The binder covered a surface of aromatic and aliphatic side chains, interspersed with charged residues, on the helices, strands and loops of an alphaproteobacterial ATP-dependent Clp protease proteolytic subunit. None of the binders was made or assayed; all structures and binding effects were computed.

The target sequence was: MIGRIKADGEDPRAKRPGALPVPHRRNVSAYTPPPVIDRWNADAAGVQAVEYGDNVITMFGPIGEDFWTGEGVTAKRVTAQLRGIGARPVEVHINSFGGDMFEGLAVYNVLREHPYDITIKVMGIAASAASIITMAGNRVEIGAGSFIMIHNCSVMAGGNRNDFLEMAAFLEPFDRAMADVYAERTGIDAKAISKMMDDETYLSGAAAVEKGFADAIMAAEKTKVDEKAKAADHTVNELRAMELQLVASGMSRTDARDRINKIKGTPGAAHEESTPGAALDTDDVRSAAPKAGDFDWSSLAGLAAVIRS

The starting design, a two-helix minibinder of 72 residues, was: MSPKTKKKAVKLLDAFEERMMKILKQFHKDMKNASGSKNEEEIFEQFRKDMEDAMYDFLDKVQDVLEKAAKQ

The two are predicted to dock like this:
């Protein structure tokens, strides 16, 4: 039987930051990011690694359940996923701008209670509620072109001055507990962490490792593409990365583009083994940059890892 | 790649990551200020454009460094 809890000194839960408070009832509405952010997360969907292991949980998109659609990352769903995975190590892949912070606290607690090793992989951004969830891992890996952002709890509120004072008092214990979790993970003093949360601090992959929010830069080959989900929408960033690699090997930019265009035009469906010069002359037709929306974090993360290696 | 060329490439990558952090921070600020307003779509499209521009600028600059190193 794999994944049996070991003796007290090797319990993976002992190496995680402490539990976070979560309200039984919320007296305020949690801030929920606008739905337009979900389109950016969908553009990044081709970098997820969902199909590789039956022990992987993906957290791509908003934290918290959308009232009308029922979609989103929730503690209930993560609990069910952990139950389905069973008694063994878990990988959690994160690309999220956050969402409902109180749901984030609940998800963090569910993950931290898993009695087997948890590896967190940040594959783009872990912001707001997603950054606190990231702290639940025994090991945190972050892509070189990826980011973590930490901040205080946000809520939607209305009322007079006294209502806002009551709300601030309500939020303070949660902000304090989150600061303690970040401080325990990083070894940074809690007052300095609180300042970073006040400032809504963004950390690149390298800075996140340097400051202790992550343990290592994630290797680019750990990201795998679902070919049906990635179709042509991500091809342009891959072509740019190939061009850069060819230029790095000593090829001119023009020759690299010509080489890549021959590869694209060679598949045999539309081309015979005729003169490639006709396909190469399409440089002027193909010189335009691809349209907005073709951004691909995984291609950039791979290039960044090569440069830093 | 020579150590001198690698140092230049790392410096460009550092600048690119800093530029992306600024774009993310501005996007988050603009979305908070827009809070349910009609401008959310425009803010998102500007964010996507800014991220793509940063990426292409970075790729162009790295390519120039590598081309110059290949011609030395």
């Amino acid at each position: 039987m794999i994944g049996r809890i070991k003796a007290d000194g090797e319990d993976p839960r002992a190496k995680r930051p402490g539990a976070l408070p979560v309200p039984h009832r919320r007296n305020v509405s949690a801030y929920t990011p606008p739905p337009v952010i979900d389109r950016w997360n969908a553009d990044a969907a081709g970098v997820q690694a969902v199909e590789y292991g039956d022990n992987v949980i993906t957290m791509f998109g908003p934290i918290g359940e959308d009232f009308w659609t029922g979609e989103g990352v929730t503690a209930k769903r993560v609990t069910a996923q952990l139950r389905g995975i069973g008694a063994r190590p878990v990988e959690v892949h994160i690309n999220s701008f956050g969402g409902d912070m109180f749901e984030g606290l609940a998800v963090y607690n569910v993950l931290r209670e898993h009695p087997y090793d948890i590896t967190i992989k940040v594959m783009g951004i872990a912001a707001s509620a997603a950054s606190i969830i990231t702290m639940a891992g025994n090991r945190v890996e972050i892509g070189a072109g990826s980011f973590i952002m930490i901040h205080n709890c946000s809520v939607m509120a209305g009322g007079n001055r006294n209502d806002f004072l009551e709300m601030a008092a309500f939020l303070e214990p949660f902000d304090r507990a989150m600061a303690d979790v970040y401080a325990e993970r990083t070894g940074i003093d809690a007052k300095a962490i609180s300042k970073m949360m006040d400032d809504e601090t963004y950390l690149s992959g390298a800075a996140a490792v340097e400051k202790g929010f992550a343990d290592a830069i994630m290797a680019a080959e750990k990201t795998k593409v679902d070919e049906k989900a990635k179709a042509a929408d991500h091809t342009v960033n891959e072509l740019r990365a190939m061009e850069l690699q060819l230029v790095a090997s000593g090829m001119s930019r023009t020759d690299a583009r010509d080489r890549i265009n021959k590869i694209k035009g060679t598949p045999g469906a539309a081309h015979e083994e005729s003169t490639p010069g006709a396909a190469l002359d399409t440089d002027d037709v193909r010189s335009a940059a691809p349209k907005a929306g073709d951004f691909d974090w995984s291609s950039l993360a791979g290039l960044a890892a090569v440069i830093r290696s | 790649m020579s150590p001198k060329t690698k140092k230049k490439a790392v410096k460009l990558l550092d600048a690119f990551e800093e530029r992306m952090m600024k774009i993310l921070k501005q996007f988050h600020k603009d979305m908070k200020n827009a809070s349910g307003s009609k401008n959310e779509e425009e803010i998102f499209e500007q964010f996507r454009k800014d991220m793509e521009d940063a990426m292409y600028d970075f790729l162009d600059k790295v390519q120039d460094v590598l081309e110059k190193a290949a011609k030395q």

Each design introduced swaps into the best binder so far, termed the template, and was compared with it.

The first design examined E17H+M51Y, and predicted binding was diminished. In the template, E17 formed a salt bridge with target R308, and M51 lay against target W297. The variant could not be placed reliably on the target, so its contacts were unknown and neither swap could be blamed alone.

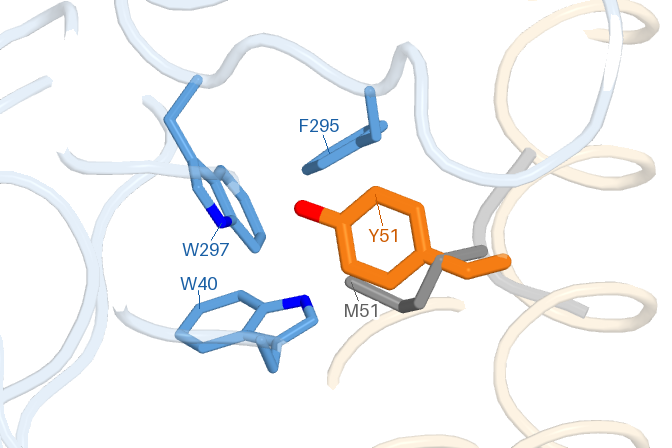
M51Y, laid onto the template's pose, is shown with the old side chain in gray, the new in orange, and target W40, F295 and W297 in blue. Throughout, dashed lines are the polar contacts of just the one model drawn; the text follows the consensus of the predictions, so the two can differ.

With L13Y swapped in, the binder ended up weaker in the prediction. L13, in helix 1, had nestled against target A304, I307 and R308. No dependable pose emerged for the variant, although tyrosine may have been too bulky to sit against this target helix.

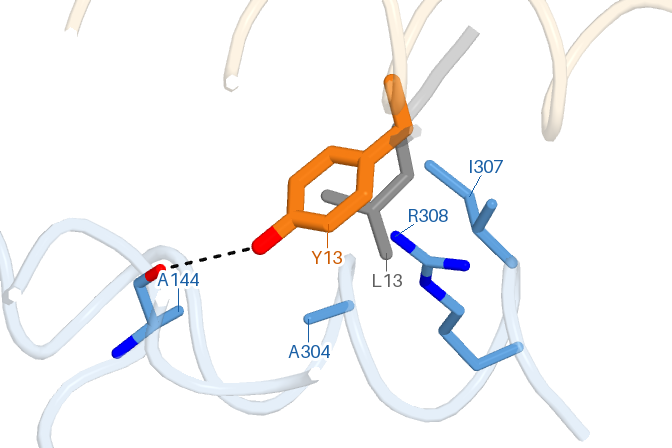
L13Y is shown with target A144, A304, I307 and R308.

M55G was a winner for predicted binding, by a large margin. In helix 2, M55 had rested on target F295 and L300, which glycine only grazed. Binder E52 now reached target F295, and binder M1 and Y56 also gained contacts, while others were lost, including the salt bridge from binder D60 to target R253. Removing the side chain may have let the helix settle more favorably around target F295. This design became the template.

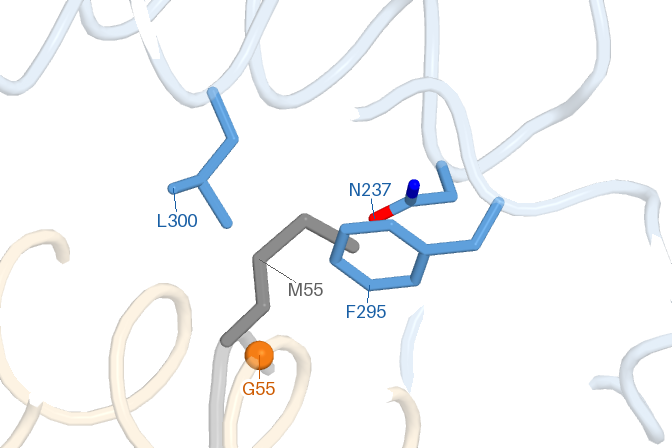
M55G is shown with target N237, F295 and L300.

In the modelled complex, A9L was roughly affinity-neutral. Leucine met target I307 from helix 1, as alanine had. Binder M20 gained contact with target W297, but binder V10 and F58 parted from target I307 and L303, respectively, perhaps cancelling any benefit.

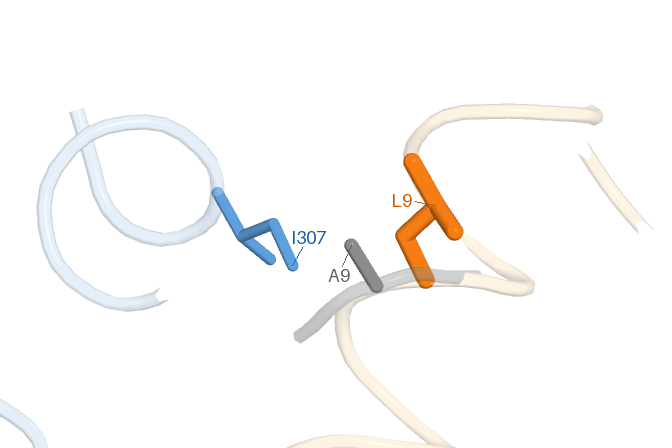
A9L is shown beside target I307.

The next design examined M21I, and predicted binding was enhanced. Both side chains lay against target F147 and Y202, and binder Y56 lost its contact with target N237, so the contacts did not explain the gain. The less flexible isoleucine may have fitted the aromatic pair better. The swap was carried forward.

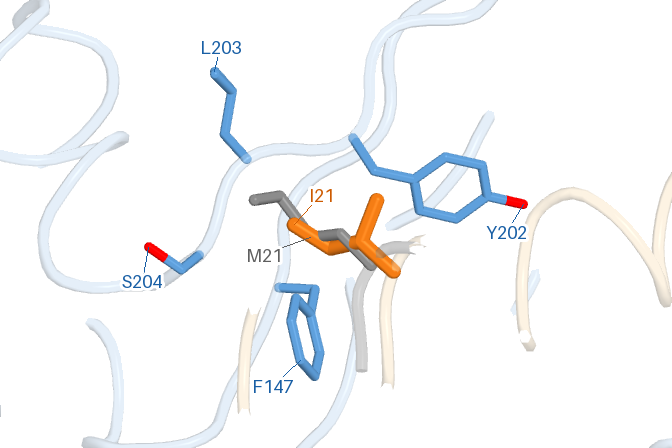
M21I is shown with target F147, Y202, L203 and S204.

Swapping in L66W left predicted binding much like the template's. Near the end of helix 2, leucine had only brushed target L244, whereas tryptophan leaned on target L303. The new contact apparently added little, and the swap was not kept.

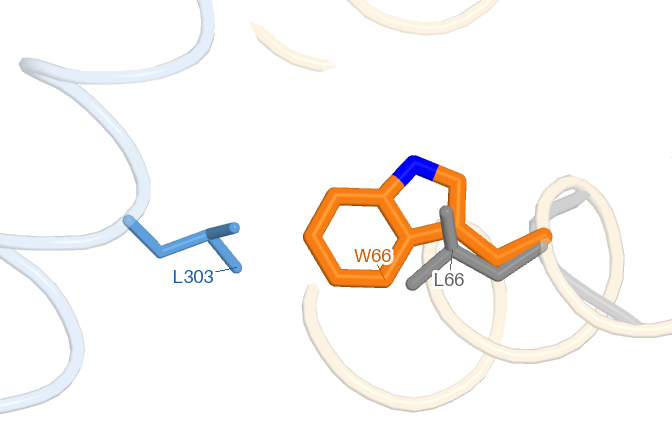
L66W is shown near target L303, with the old binder laid onto the new pose.

H28N+M51W could be called neutral for predicted binding. Binder N28 preserved the histidine's hydrogen bond to target E200. Binder W51 retained target W40 and W297 and added F147, while binder F47 reached target F97. The extra aromatic contact brought no net advantage in this pairing, and the template stood.

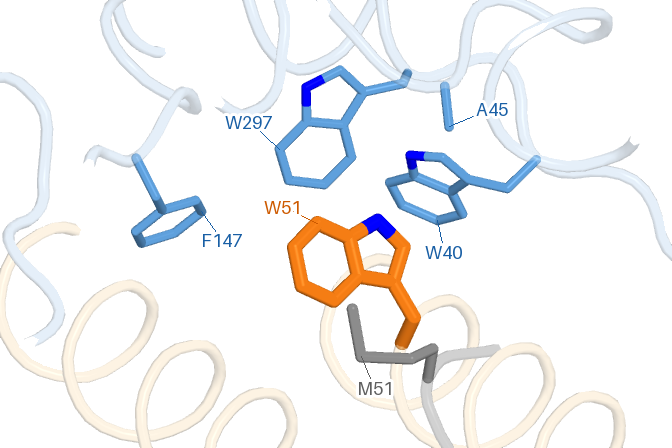
M51W is shown with target W40, A45, F147 and W297.

For the binder in complex with the target, L24F+E41K was predicted to reduce affinity sharply. Binder F24 kept the leucine's contacts with target F97, F147 and Y202 and added I125, but K41 forfeited the glutamate's salt bridge to target R39. Binder F44 and M51 also lost target V36 and W40, respectively. Crowding by the ring, charge reversal near an arginine, or both may have been responsible.

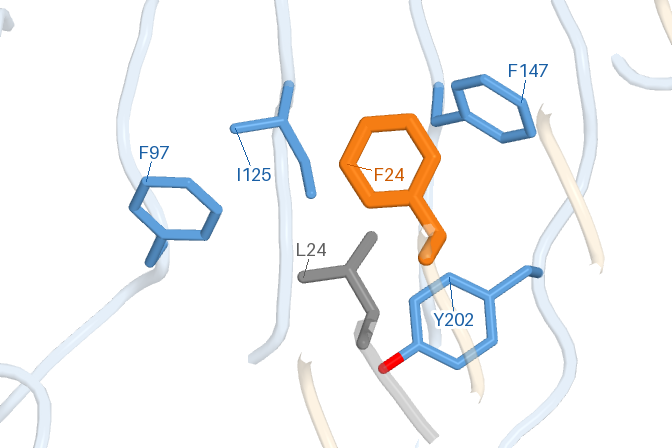
L24F is shown among target F97, I125, F147 and Y202.

When A9L+R48Q was examined, predicted binding was essentially unaffected. Binder L9 again met target I307. Binder R48 had paired with target D43 while lying close to the like-charged target R39; glutamine instead touched target A292. Losing an attraction and a repulsion together may have evened out.

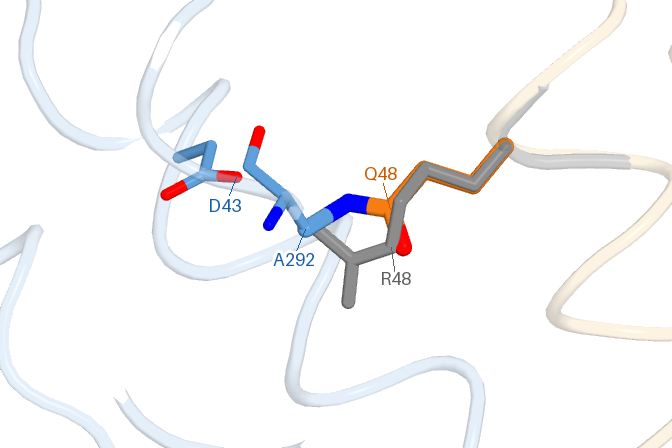
R48Q is shown with target D43 and A292, with the old binder laid onto the new pose.

With E52V swapped in, the design was expected to bind about as well as the template. Binder E52 had contacted target F295 and hydrogen-bonded to the backbone of target G293. Valine lay against target A292 and F295, seemingly an even trade of polar for nonpolar contact.

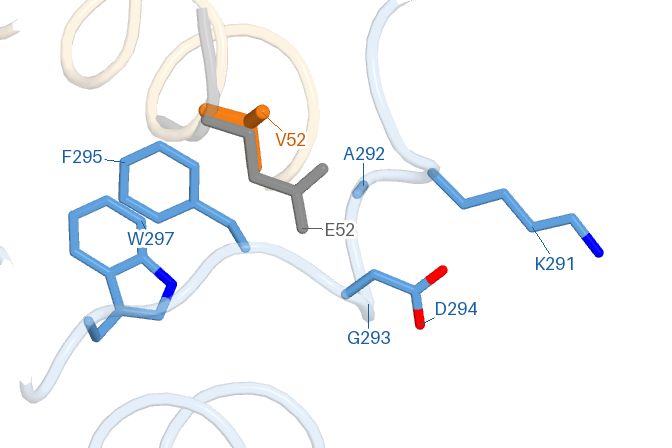
E52V is shown with the target loop from K291 to F295 and with target W297.

R48L+M51R counted as a winner for predicted binding. Binder L48 gave up the salt bridge to target D43 and scarcely reached target R39, but no longer placed a positive charge beside it. Binder R51, like methionine, lay against target W40 and W297, and binder F47 gained target F97. Relieved repulsion and cation–π attraction to the tryptophans were plausible causes, although neither swap was tested alone. Both entered the template.

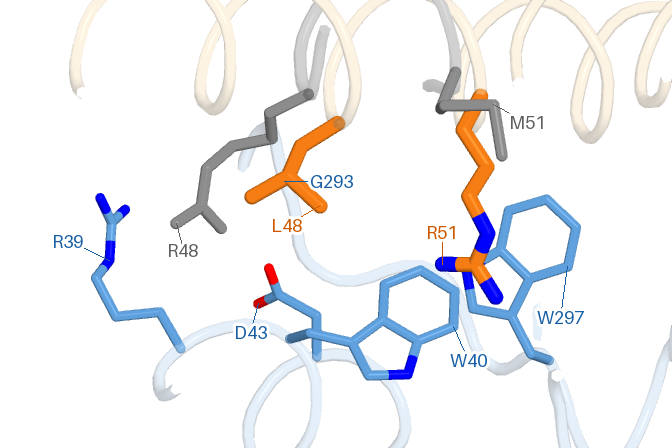
R48L+M51R is shown with target R39, W40, D43, G293 and W297.

In the computed complex, K32R was an approximately affinity-neutral change. Arginine kept the lysine's salt bridge to target E200, suggesting that either cation served. New contacts from binder E17 to target S204 and binder L59 to target L244 made no evident difference.

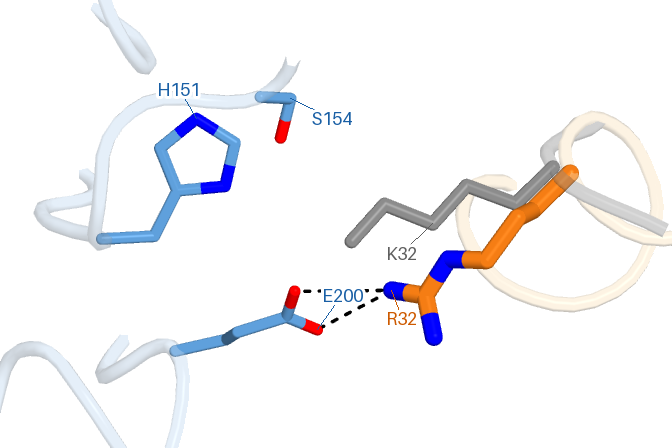
K32R is shown with target H151, S154 and E200.

Another design examined A9F+F47V, and predicted binding was greatly diminished. Binder F9 still met target I307. Binder F47 had spanned target W40 and F97, but valine reached only W40, and binder L24 lost target I125. The shorter side chain may have left a gap, though the larger one at position 9 could also have contributed.

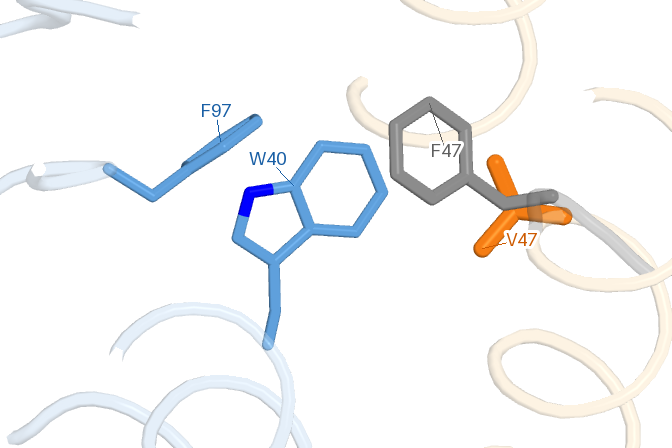
F47V, from A9F+F47V, is shown with target W40 and F97.

Swapping in S37R gave a binder predicted to be on a par with the template. The loop serine had no lasting target contact, and arginine merely skimmed target P35, probably too peripheral a contact to matter. Binder D60 gained a salt bridge to target R286, without apparent benefit.

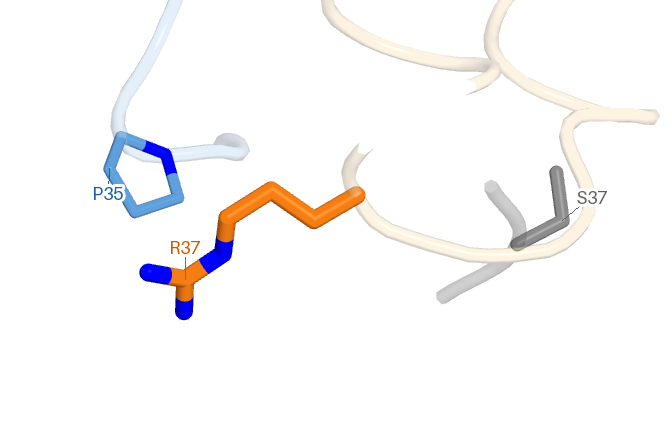
S37R is shown near target P35, with the old binder laid onto the new pose.

L48Q was best called neutral for predicted binding. Where binder L48 had hardly met target R39, glutamine hydrogen-bonded to target D43. Either uncharged residue thus seemed acceptable, and the template kept leucine.

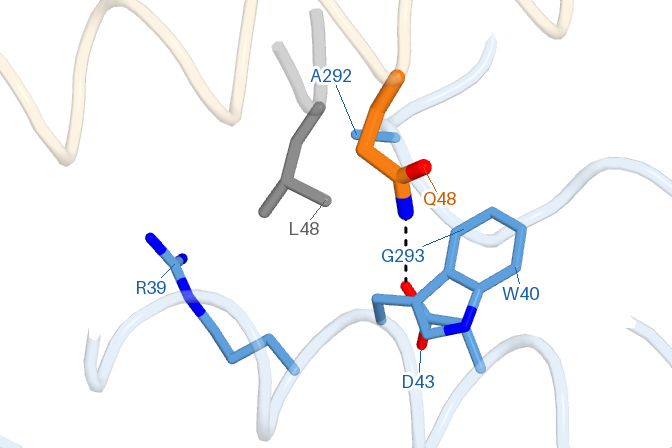
L48Q is shown with target R39, W40, D43, A292 and G293.

For the modelled complex, F47V alone was affinity-reducing. Valine again kept target W40 but lost F97. Binder L24 exchanged target F97 and I125 for W40, and new contacts from binder E17 and M20 did not compensate. The phenylalanine ring therefore appeared to support neighboring packing, and the steeper fall with A9F+F47V suggested an added cost from A9F in that pairing.

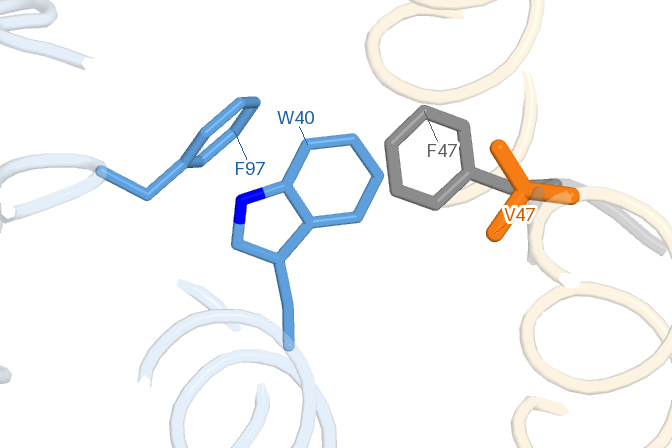
F47V is shown with target W40 and F97.

The best design overall carried M21I+R48L+M51R+M55G. It was predicted to bind far better than the start, with a confidently modelled interface.

Its sequence was: MSPKTKKKAVKLLDAFEERMIKILKQFHKDMKNASGSKNEEEIFEQFLKDREDAGYDFLDKVQDVLEKAAKQ

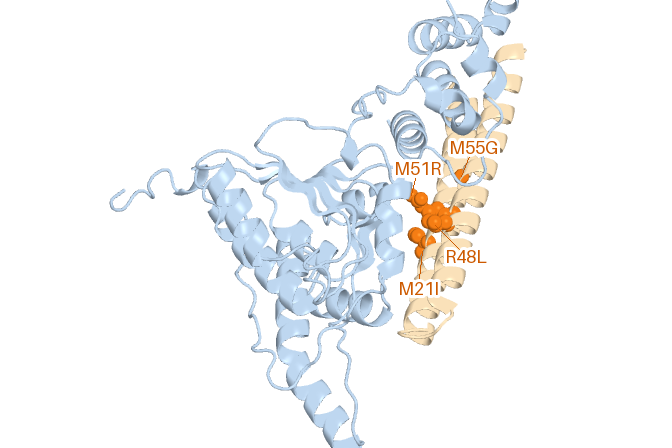
The whole final complex is shown with the target in pale blue, the binder in pale orange, and side chains that differ from the start as orange spheres.

The predictions favored a nonpolar face on helix 1, with binder L13 against target A304 and I307, isoleucine at position 21 against target F147 and Y202, and L24 reaching target F97 and I125. On helix 2, they favored an aromatic F47 across target W40 and F97, glycine over methionine at position 55, and an uncharged residue 48 combined with R51 against the target's tryptophans. Salt bridges bordered this core, joining binder D14 and E17 to target R308, binder E41 and E45 to target R39, and a cation at binder position 32 to target E200. The swaps tried at binder positions 37, 52 and 66 mattered little. The predictions argued against L13Y and F47V, and against the pairs E17H+M51Y and L24F+E41K, each of which added an aromatic ring while removing an acidic partner of a target arginine.